Q: The target is isoform 2 of thiosulfate sulfurtransferase/rhodanese-like domain-containing protein 2, possibly just one domain of it: MDLCLADSSVSAPAPHRQGIHLSPGEFHKEVEKFLSQANQEQSDTILLDCRNFYESKIGRFQGCLAPDIRKFSYFPSYVDKNLELFREKRVLMYCTGGIRCERGSAYLKAKGVCKEVFQLKGGIHKYLEEFPDGFYKGKLFVFDERYALSYNSDVVSGRSAQAQSPN

The starting design is an 80-residue minibinder: MSLEEKYEKLRKLLKEELGEEVVKEIGEDIVEKLVEKYKKLLEEEKDPDEFGEFHYDIFKIFDKYGLIERFVRLLSAFYQ

Predicted starting complex, target first:
Amino acid sequence: MDLCLADSSVSAPAPHRQGIHLSPGEFHKEVEKFLSQANQEQSDTILLDCRNFYESKIGRFQGCLAPDIRKFSYFPSYVDKNLELFREKRVLMYCTGGIRCERGSAYLKAKGVCKEVFQLKGGIHKYLEEFPDGFYKGKLFVFDERYALSYNSDVVSGRSAQAQSPN
Amino acid sequence: MSLEEKYEKLRKLLKEELGEEVVKEIGEDIVEKLVEKYKKLLEEEKDPDEFGEFHYDIFKIFDKYGLIERFVRLLSAFYQ
């Protein structure tokens, strides 16, 4: 289940305002490059988990930065408080299905401090279809009736009885 | 599954996965408050962000007692 930013609008940002979509294969290559570096903390790349903190504790990409946010609407505040972390960085963003990243990448890109902002097309969900033994470790909790599908034995799925919203 | 069956399922799983000692320490009323919060989320058609916050609230209780694997088991059992 993907969430809106703090704005009351649920409309997706225009594509040109978002980070550049990377296919699962392209994202996989970028993460591979990032993980091959001797010192990832001094890398020009940040691998950013845009989900709630509890989701990252269930499973995450190796080497990711996982903000301790209680709900997605606090993502903008996290960015604002940590803006210098992102300065001149290539930021690889991901979420469960790619929808939160549309809004999150647009917000981060609008700050004007990053070298480049990218997002995983289709989220972890789509990535795991192509790379079940790739760089994502642990389980994936999916809470969205439209995307409550399991692609491997480690995926945890959930549905809301009243979830009628598209992502 | 009926809504009442979902509430009872959640209540049962919370008690089962936290365990008797933790439930005794935090109180049965905390378990009931979590079930009531879920009920309100469904009745009020709250957006996905509020469900995420609800899951986070449960996570924090399990995390406090070092029971993250049981938290994951609860989510899997409740939502399957």

Where do they meet?

A: The binder's fourth and fifth helices cover a site that includes the target's Phe53, Tyr54, Lys57 and Ile58, its loop from Asp68 to Lys71, and its loop residues Phe141 and Phe143. All structures here are computed, and every statement about binding is a prediction from the modelled interface, not a measurement.

Q: The binder's Leu42, in helix 3, has no steady contact with the target. What does L42I do?

A: By the model, this mutant is about as likely to bind as the start, which stays the best design so far. The binder shifts and Ile42 meets the target's Leu149, but trading one aliphatic side chain for another brings no clear gain.

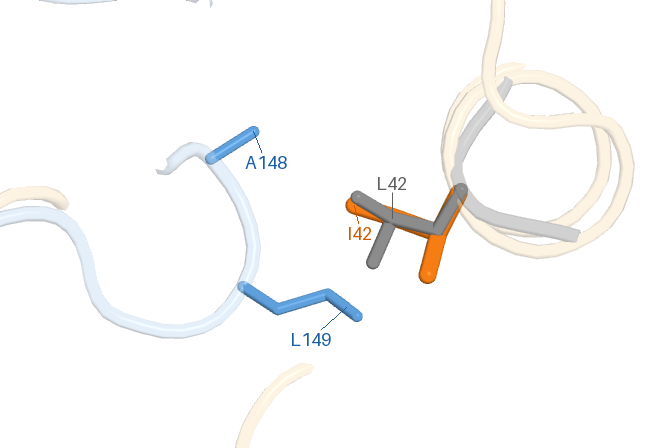
L42I near the target's Ala148 and Leu149, with the old binder overlaid on the new pose; old side chains are gray, new ones orange and target residues blue. Here and below, any dashes link polar atoms that lie close in one sampled model; the discussion ignores those that don't recur across predictions.

Q: In helix 5, the binder's Tyr79 lies against the target's Phe141, Phe143 and Gly158. What about Y79S?

A: The model makes it far less likely to bind. Ser79 only grazes the target's Ser157 and Gly158. Serine is probably too small to cover the phenylalanines as the tyrosine ring does.

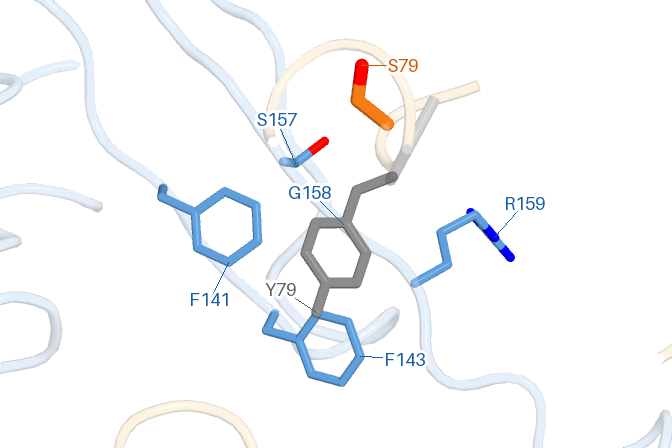
Y79S with the target's Phe141, Phe143, Ser157 and Gly158.

Q: The binder's Phe59, in helix 4, rests on the target's Phe53, Tyr54 and Lys57. How does F59L fare?

A: It is less likely to bind, by the model. Leu59 keeps the target's Tyr54 and Lys57 but loses Phe53, which the binder's Tyr56 picks up as the pose moves. A broad ring seems to suit this aromatic surface better than a smaller, branched chain.

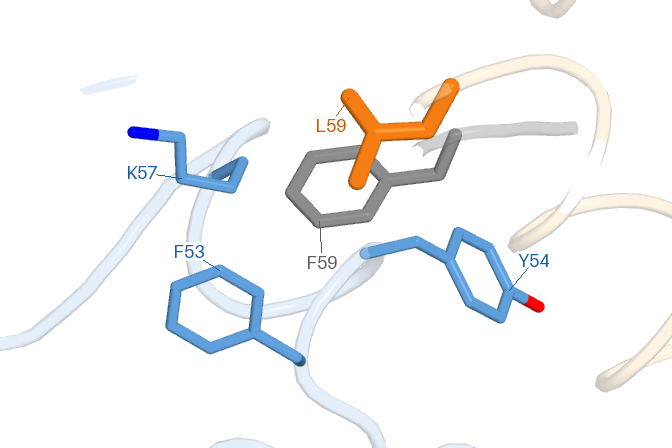
F59L with the target's Phe53, Tyr54 and Lys57.

Q: Take E43I, P48F and L75F together. The binder's Glu43 and Pro48 have no steady target contact, and Leu75 touches the target's Phe141.

A: Predicted binding becomes less likely. Ile43 makes no steady contact, Phe48 reaches the target's Phe143, and Phe75 stays on Phe141. The binder's Asp63 gains a salt bridge to the target's Lys57, but its His55 loses a hydrogen bond to the target's Tyr54, and its Phe59 leaves the target's Phe53. The added bulk may displace existing contacts, though no single edit can be blamed.

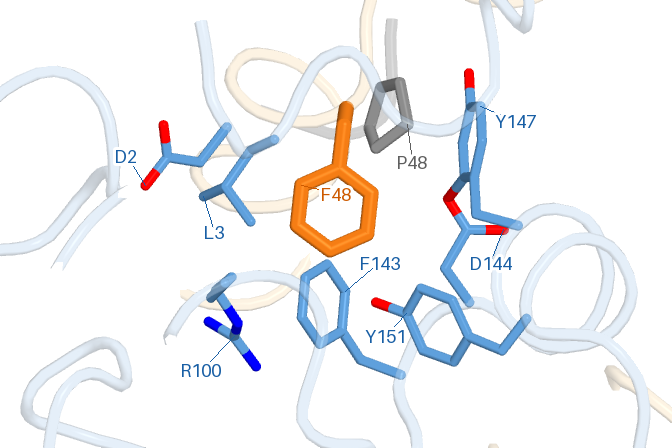
P48F with target residues including Phe143, Asp144 and Tyr147.

Q: What if Y79W puts a larger ring where the binder's tyrosine meets the target's Phe141, Phe143 and Gly158?

A: This mutant is less likely to bind in the model, though the drop is smaller than with serine. Trp79 holds the target's phenylalanines but loses Gly158. An aromatic ring appears to help here, with tyrosine's shape fitting better.

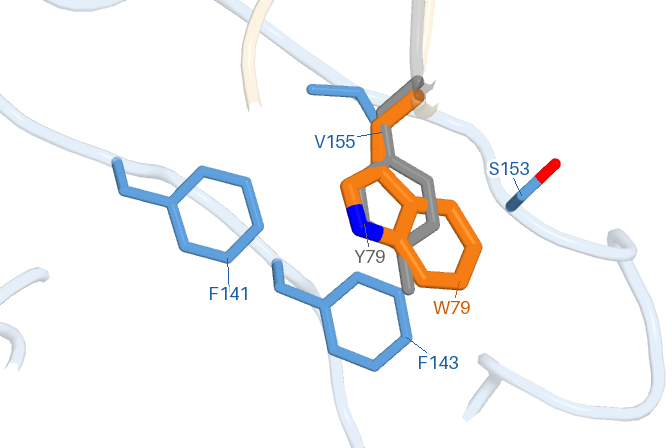
Y79W with the target's Phe141 and Phe143, the old binder overlaid on the new pose.

Q: The binder's Phe51, in helix 4, sits against the target's Phe143. What comes of F51R?

A: The model rates it less likely to bind. Arg51 still touches the target's Phe143 and adds a salt bridge to Glu145. That exposed charge pair apparently cannot make up for losing contact between aromatic rings.

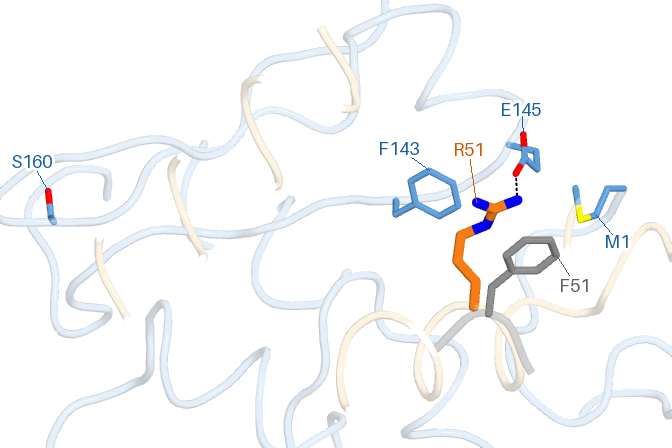
F51R with the target's Phe143 and Glu145.

Q: And F51K, replacing the same ring beside the target's Phe143?

A: It too is less likely to bind, by the model. Lys51 touches the target's Phe143 with no salt bridge. Both edits suggest that a flexible, charged chain is a poor substitute for this ring.

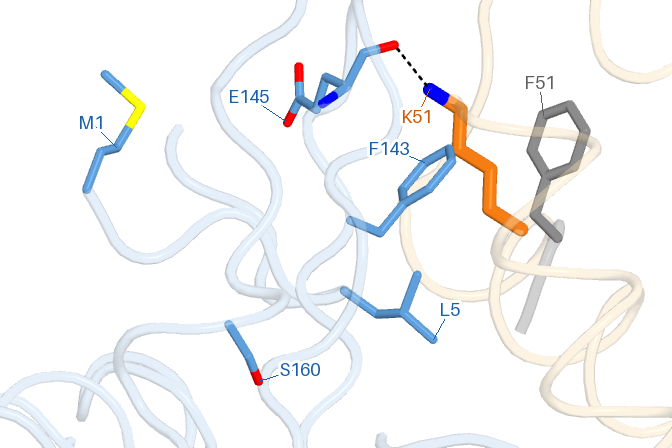
F51K with the target's Phe143 and Glu145.

Q: Consider E50D, L75F and Y79F. The binder's Glu50 pairs with the target's Lys71, Leu75 touches Phe141, and Tyr79 covers Phe141, Phe143 and Gly158.

A: Together they leave the binder far less likely to bind, the model predicts. Asp50 keeps the salt bridge. Phe75 spans the target's Phe141 and Phe143, while Phe79 slides to Phe143, Asp144 and Glu145. The binder's Phe51 loses the target's Phe143, and its His55 loses Phe141. The rings may be competing for one patch, but the edits' effects cannot be separated.

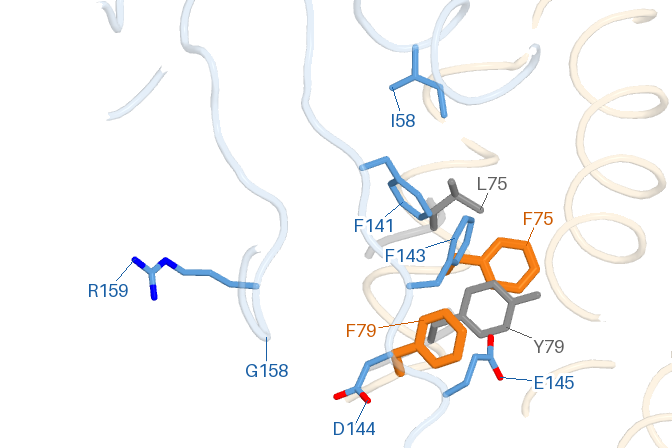
Y79F and L75F with the target's Phe141, Phe143, Asp144 and Glu145.

Q: What about H55Y, Y56R and F71Y? The binder's His55 hydrogen-bonds to the target's Tyr54 and touches Phe141 and Phe143. Its Tyr56 hydrogen-bonds to the target's Asp68 and lies on Tyr54, Ile69 and Arg70. Its Phe71 contacts the target's Tyr54 and Ile58.

A: By the model, this mutant is far less likely to bind. It has no reliable pose, so its contacts are unknown. All the edits alter neighbours of the target's Tyr54, and Arg56 could bring positive charge near the target's Arg70; either might contribute.

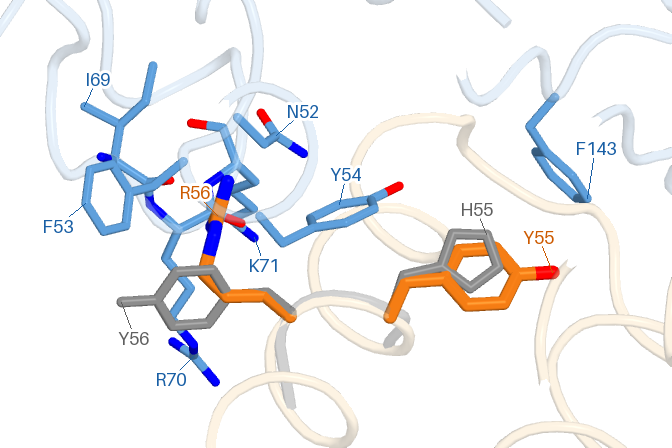
Y56R and H55Y overlaid on the earlier design's pose, with the target's Tyr54, Ile69, Arg70 and Phe143.

Q: What does Y79D do to the binder's tyrosine on the target's Phe141, Phe143 and Gly158?

A: Binding is far less likely, and the model cannot place the binder with confidence. Aspartate removes the ring and would set a charge against a nonpolar patch, plausibly a double penalty.

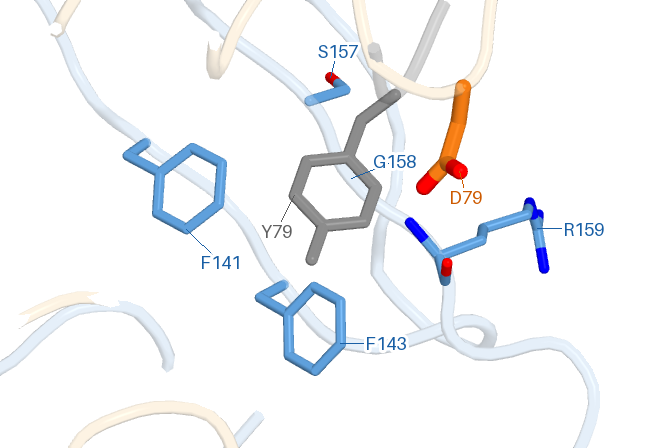
Y79D overlaid on the earlier design's pose, with the target's Phe141, Phe143 and Gly158.

Q: The binder's Ile68, in helix 5, makes no steady target contact. How does I68F turn out?

A: It is more likely to bind, by the model, and becomes the best design so far. Phe68 settles against the target's Lys57 and Ile58, and the binder's Asp63 forms a salt bridge with that lysine. The longer ring probably reaches nonpolar surface that isoleucine misses, including the lysine's carbon chain.

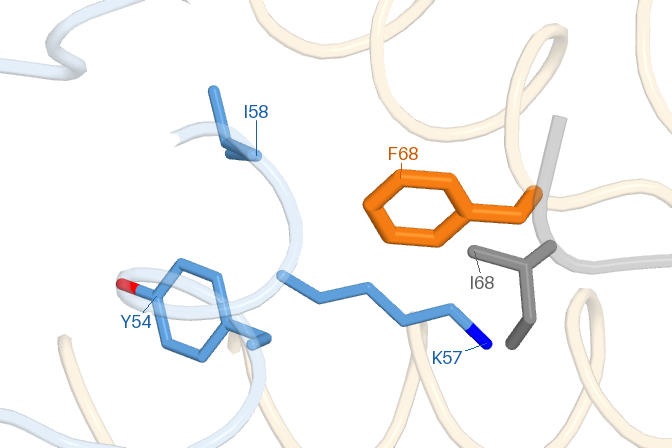
I68F with the target's Tyr54, Lys57 and Ile58.

Q: On that design, consider E50D, E53H and F68Y. The binder's Glu50 pairs with the target's Lys71, Glu53 with Arg70 and Lys71, and Phe68 lies on Lys57 and Ile58.

A: The prediction is that this mutant is far less likely to bind. No dependable pose emerges. Losing Glu53's negative charge beside the target's basic loop is a reasonable suspect, but the shorter Asp50 or Tyr68's hydroxyl could also matter.

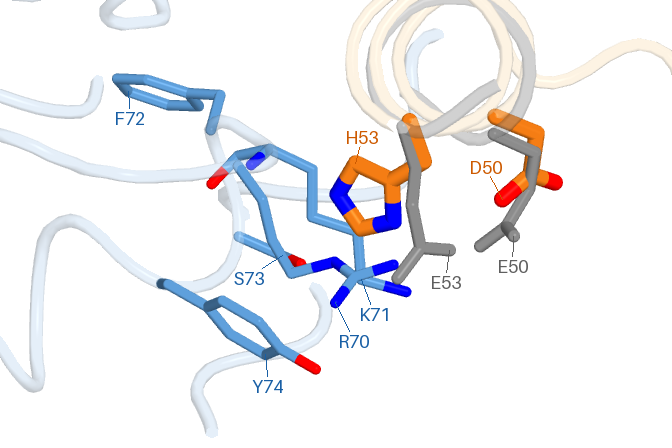
E53H and E50D overlaid on the earlier design's pose, with the target's Arg70 and Lys71.

Q: What of F68N, L75V and Y79R? The binder's Phe68 contacts the target's Lys57 and Ile58, Leu75 contacts Phe141, and Tyr79 contacts Phe141 and Phe143.

A: The model finds it far less likely to bind and gives no trustworthy placement. With rings turned polar or charged and the leucine shortened, helix 5 presumably loses much of its nonpolar face.

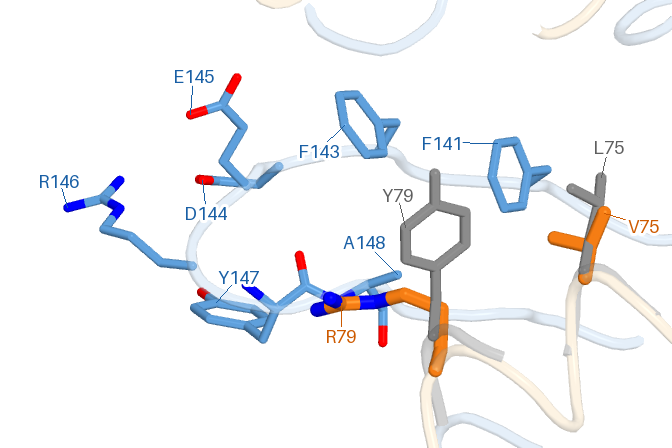
Y79R and L75V overlaid on the earlier design's pose, with the target's Phe141 and Phe143.

Q: And E53D, H55L and F68I? The binder's Glu53 pairs with the target's Arg70 and Lys71, His55 bonds to Tyr54 beside Phe141 and Phe143, and Phe68 rests on Lys57 and Ile58.

A: This mutant is far less likely to bind, by the model, and its pose is uncertain. F68I undoes the earlier gain, leucine cannot make histidine's hydrogen bond, and aspartate has less reach than glutamate. Each one's share is unknown.

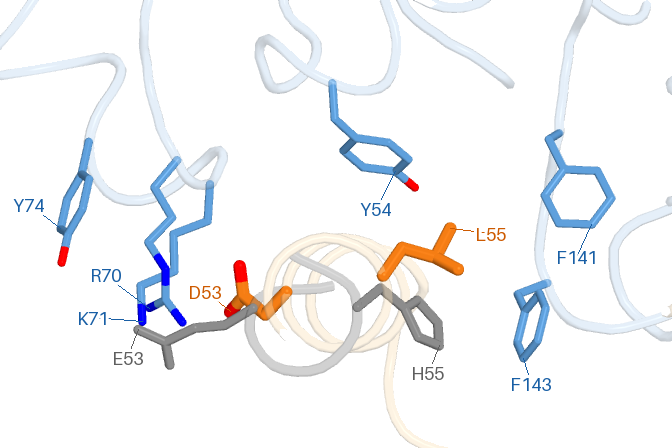
E53D and H55L with the target's Tyr54, Arg70, Lys71, Phe141 and Phe143.

Q: Take G52D, E53D and Y79F. The binder's Gly52 grazes the target's Asn52, Tyr54 and Arg70, Glu53 pairs with Arg70 and Lys71, and Tyr79 covers Phe141 and Phe143.

A: In the model, binding becomes far less likely. Asp52 only brushes the target, Asp53 keeps the salt bridges but no longer packs against Arg70, and Phe79 retains just Phe143. The binder's Asp49 also loses its hydrogen bonds to the backbone of the target's Phe72 and Ser73. A side chain in glycine's place may crowd the interface, though that edit is not isolated.

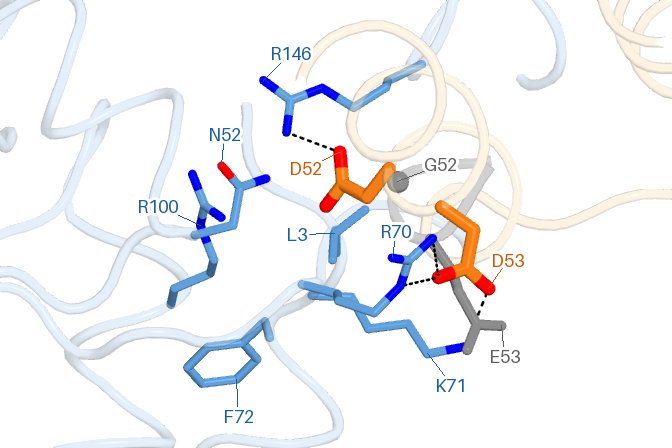
E53D and G52D with the target's Asn52, Arg70, Lys71, Phe72 and Arg100.

Q: What about E17M, P48A and D49E? The binder's Glu17 and Pro48 lack steady target contacts. Its Asp49 touches the target's Lys71 and Phe72 and hydrogen-bonds to Phe72 and Ser73.

A: By the model, this mutant is more likely to bind, so it is now the best design so far. Met17 has no steady contact, and Ala48 lightly touches the target's Phe143 and Glu145. Glu49 keeps the target's Lys71 and a bond to Ser73's backbone, but loses Phe72. These contacts do not explain the gain. The start of helix 4 may settle better, but no edit can be credited alone.

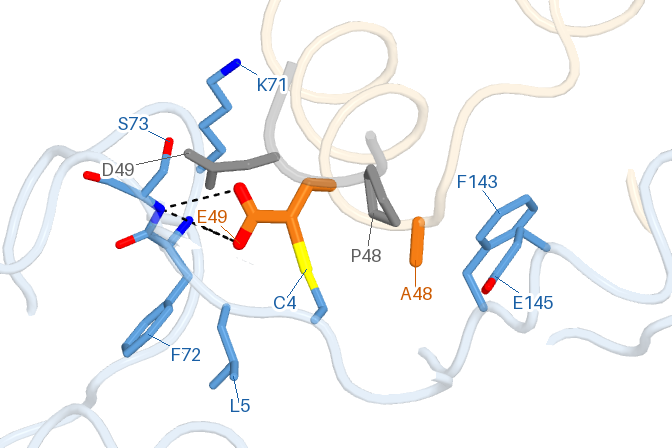
D49E and P48A with the target's Lys71, Phe72, Ser73, Phe143 and Glu145.

Q: From there, what do L3Y, E49D and S76P do? The binder's Leu3 grazes the target's Asn152, Glu49 contacts Lys71 and Ser73's backbone, and Ser76 has no steady contact.

A: The model judges this mutant far less likely to bind. Tyr3 and Pro76 make no steady contact, while Asp49 touches the target's Lys71 and bonds to Phe72's backbone. Earlier best designs tolerate Asp49, so suspicion falls more on proline, which could distort helix 5 between the binder's Leu75 and Tyr79. That remains an inference.

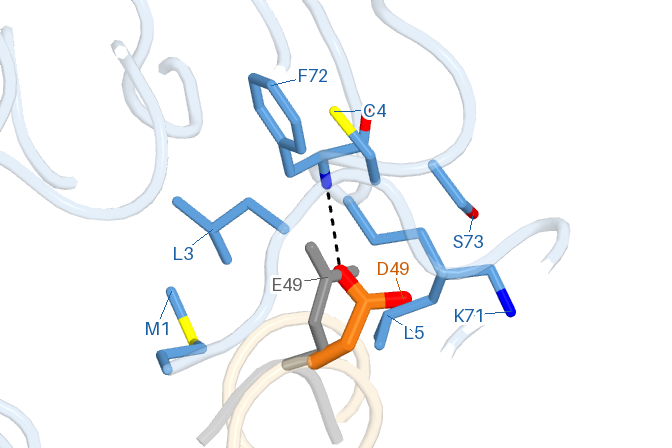
E49D with the target's Lys71, Phe72 and Ser73.

Q: Which design is best overall?

A: The one carrying I68F, E17M, P48A and D49E. It is far more likely to bind than the start, by the model, and its interface is confidently predicted.

Its sequence is: MSLEEKYEKLRKLLKEMLGEEVVKEIGEDIVEKLVEKYKKLLEEEKDAEEFGEFHYDIFKIFDKYGLFERFVRLLSAFYQ

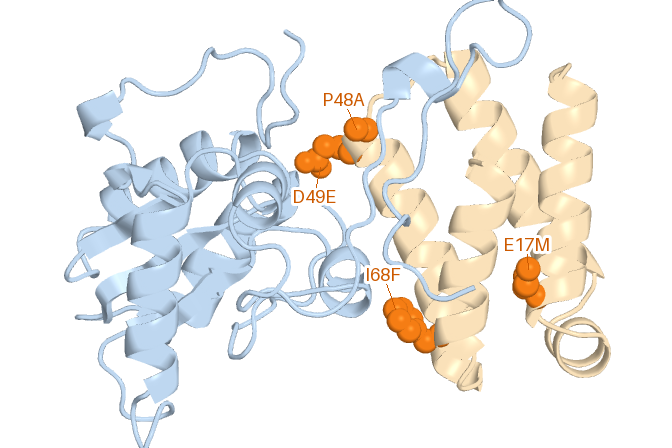
The whole final complex, with the target pale blue, the binder pale orange and side chains that differ from the start as orange spheres.

Q: What does this target want from a binder?

A: The predictions favor well-fitted rings on its nonpolar patches. Single edits give the clearest support: the binder's Tyr79 on the target's Phe141 and Phe143, Phe51 on Phe143, Phe59 on Phe53, Tyr54 and Lys57, and Phe68 on Lys57 and Ile58. The binder's Leu75 and Phe71 extend that surface.

The favored design also offers acids to the target's basic residues: the binder's Glu50, Glu53 and Asp57 face the target's Arg70 and Lys71, and its Asp63 faces Lys57. The binder's Glu49, His55 and Tyr56 hydrogen-bond to the target's Ser73, Tyr54 and Asp68, respectively. Evidence for these polar positions is less direct, coming from modelled contacts and combined edits.

The predictions disfavor small, charged or oversized side chains at binder position 79, positive charge at 51, and leucine at 59. More tentatively, they warn against phenylalanine at 75, aspartate at 52 or 53, and proline within helix 5.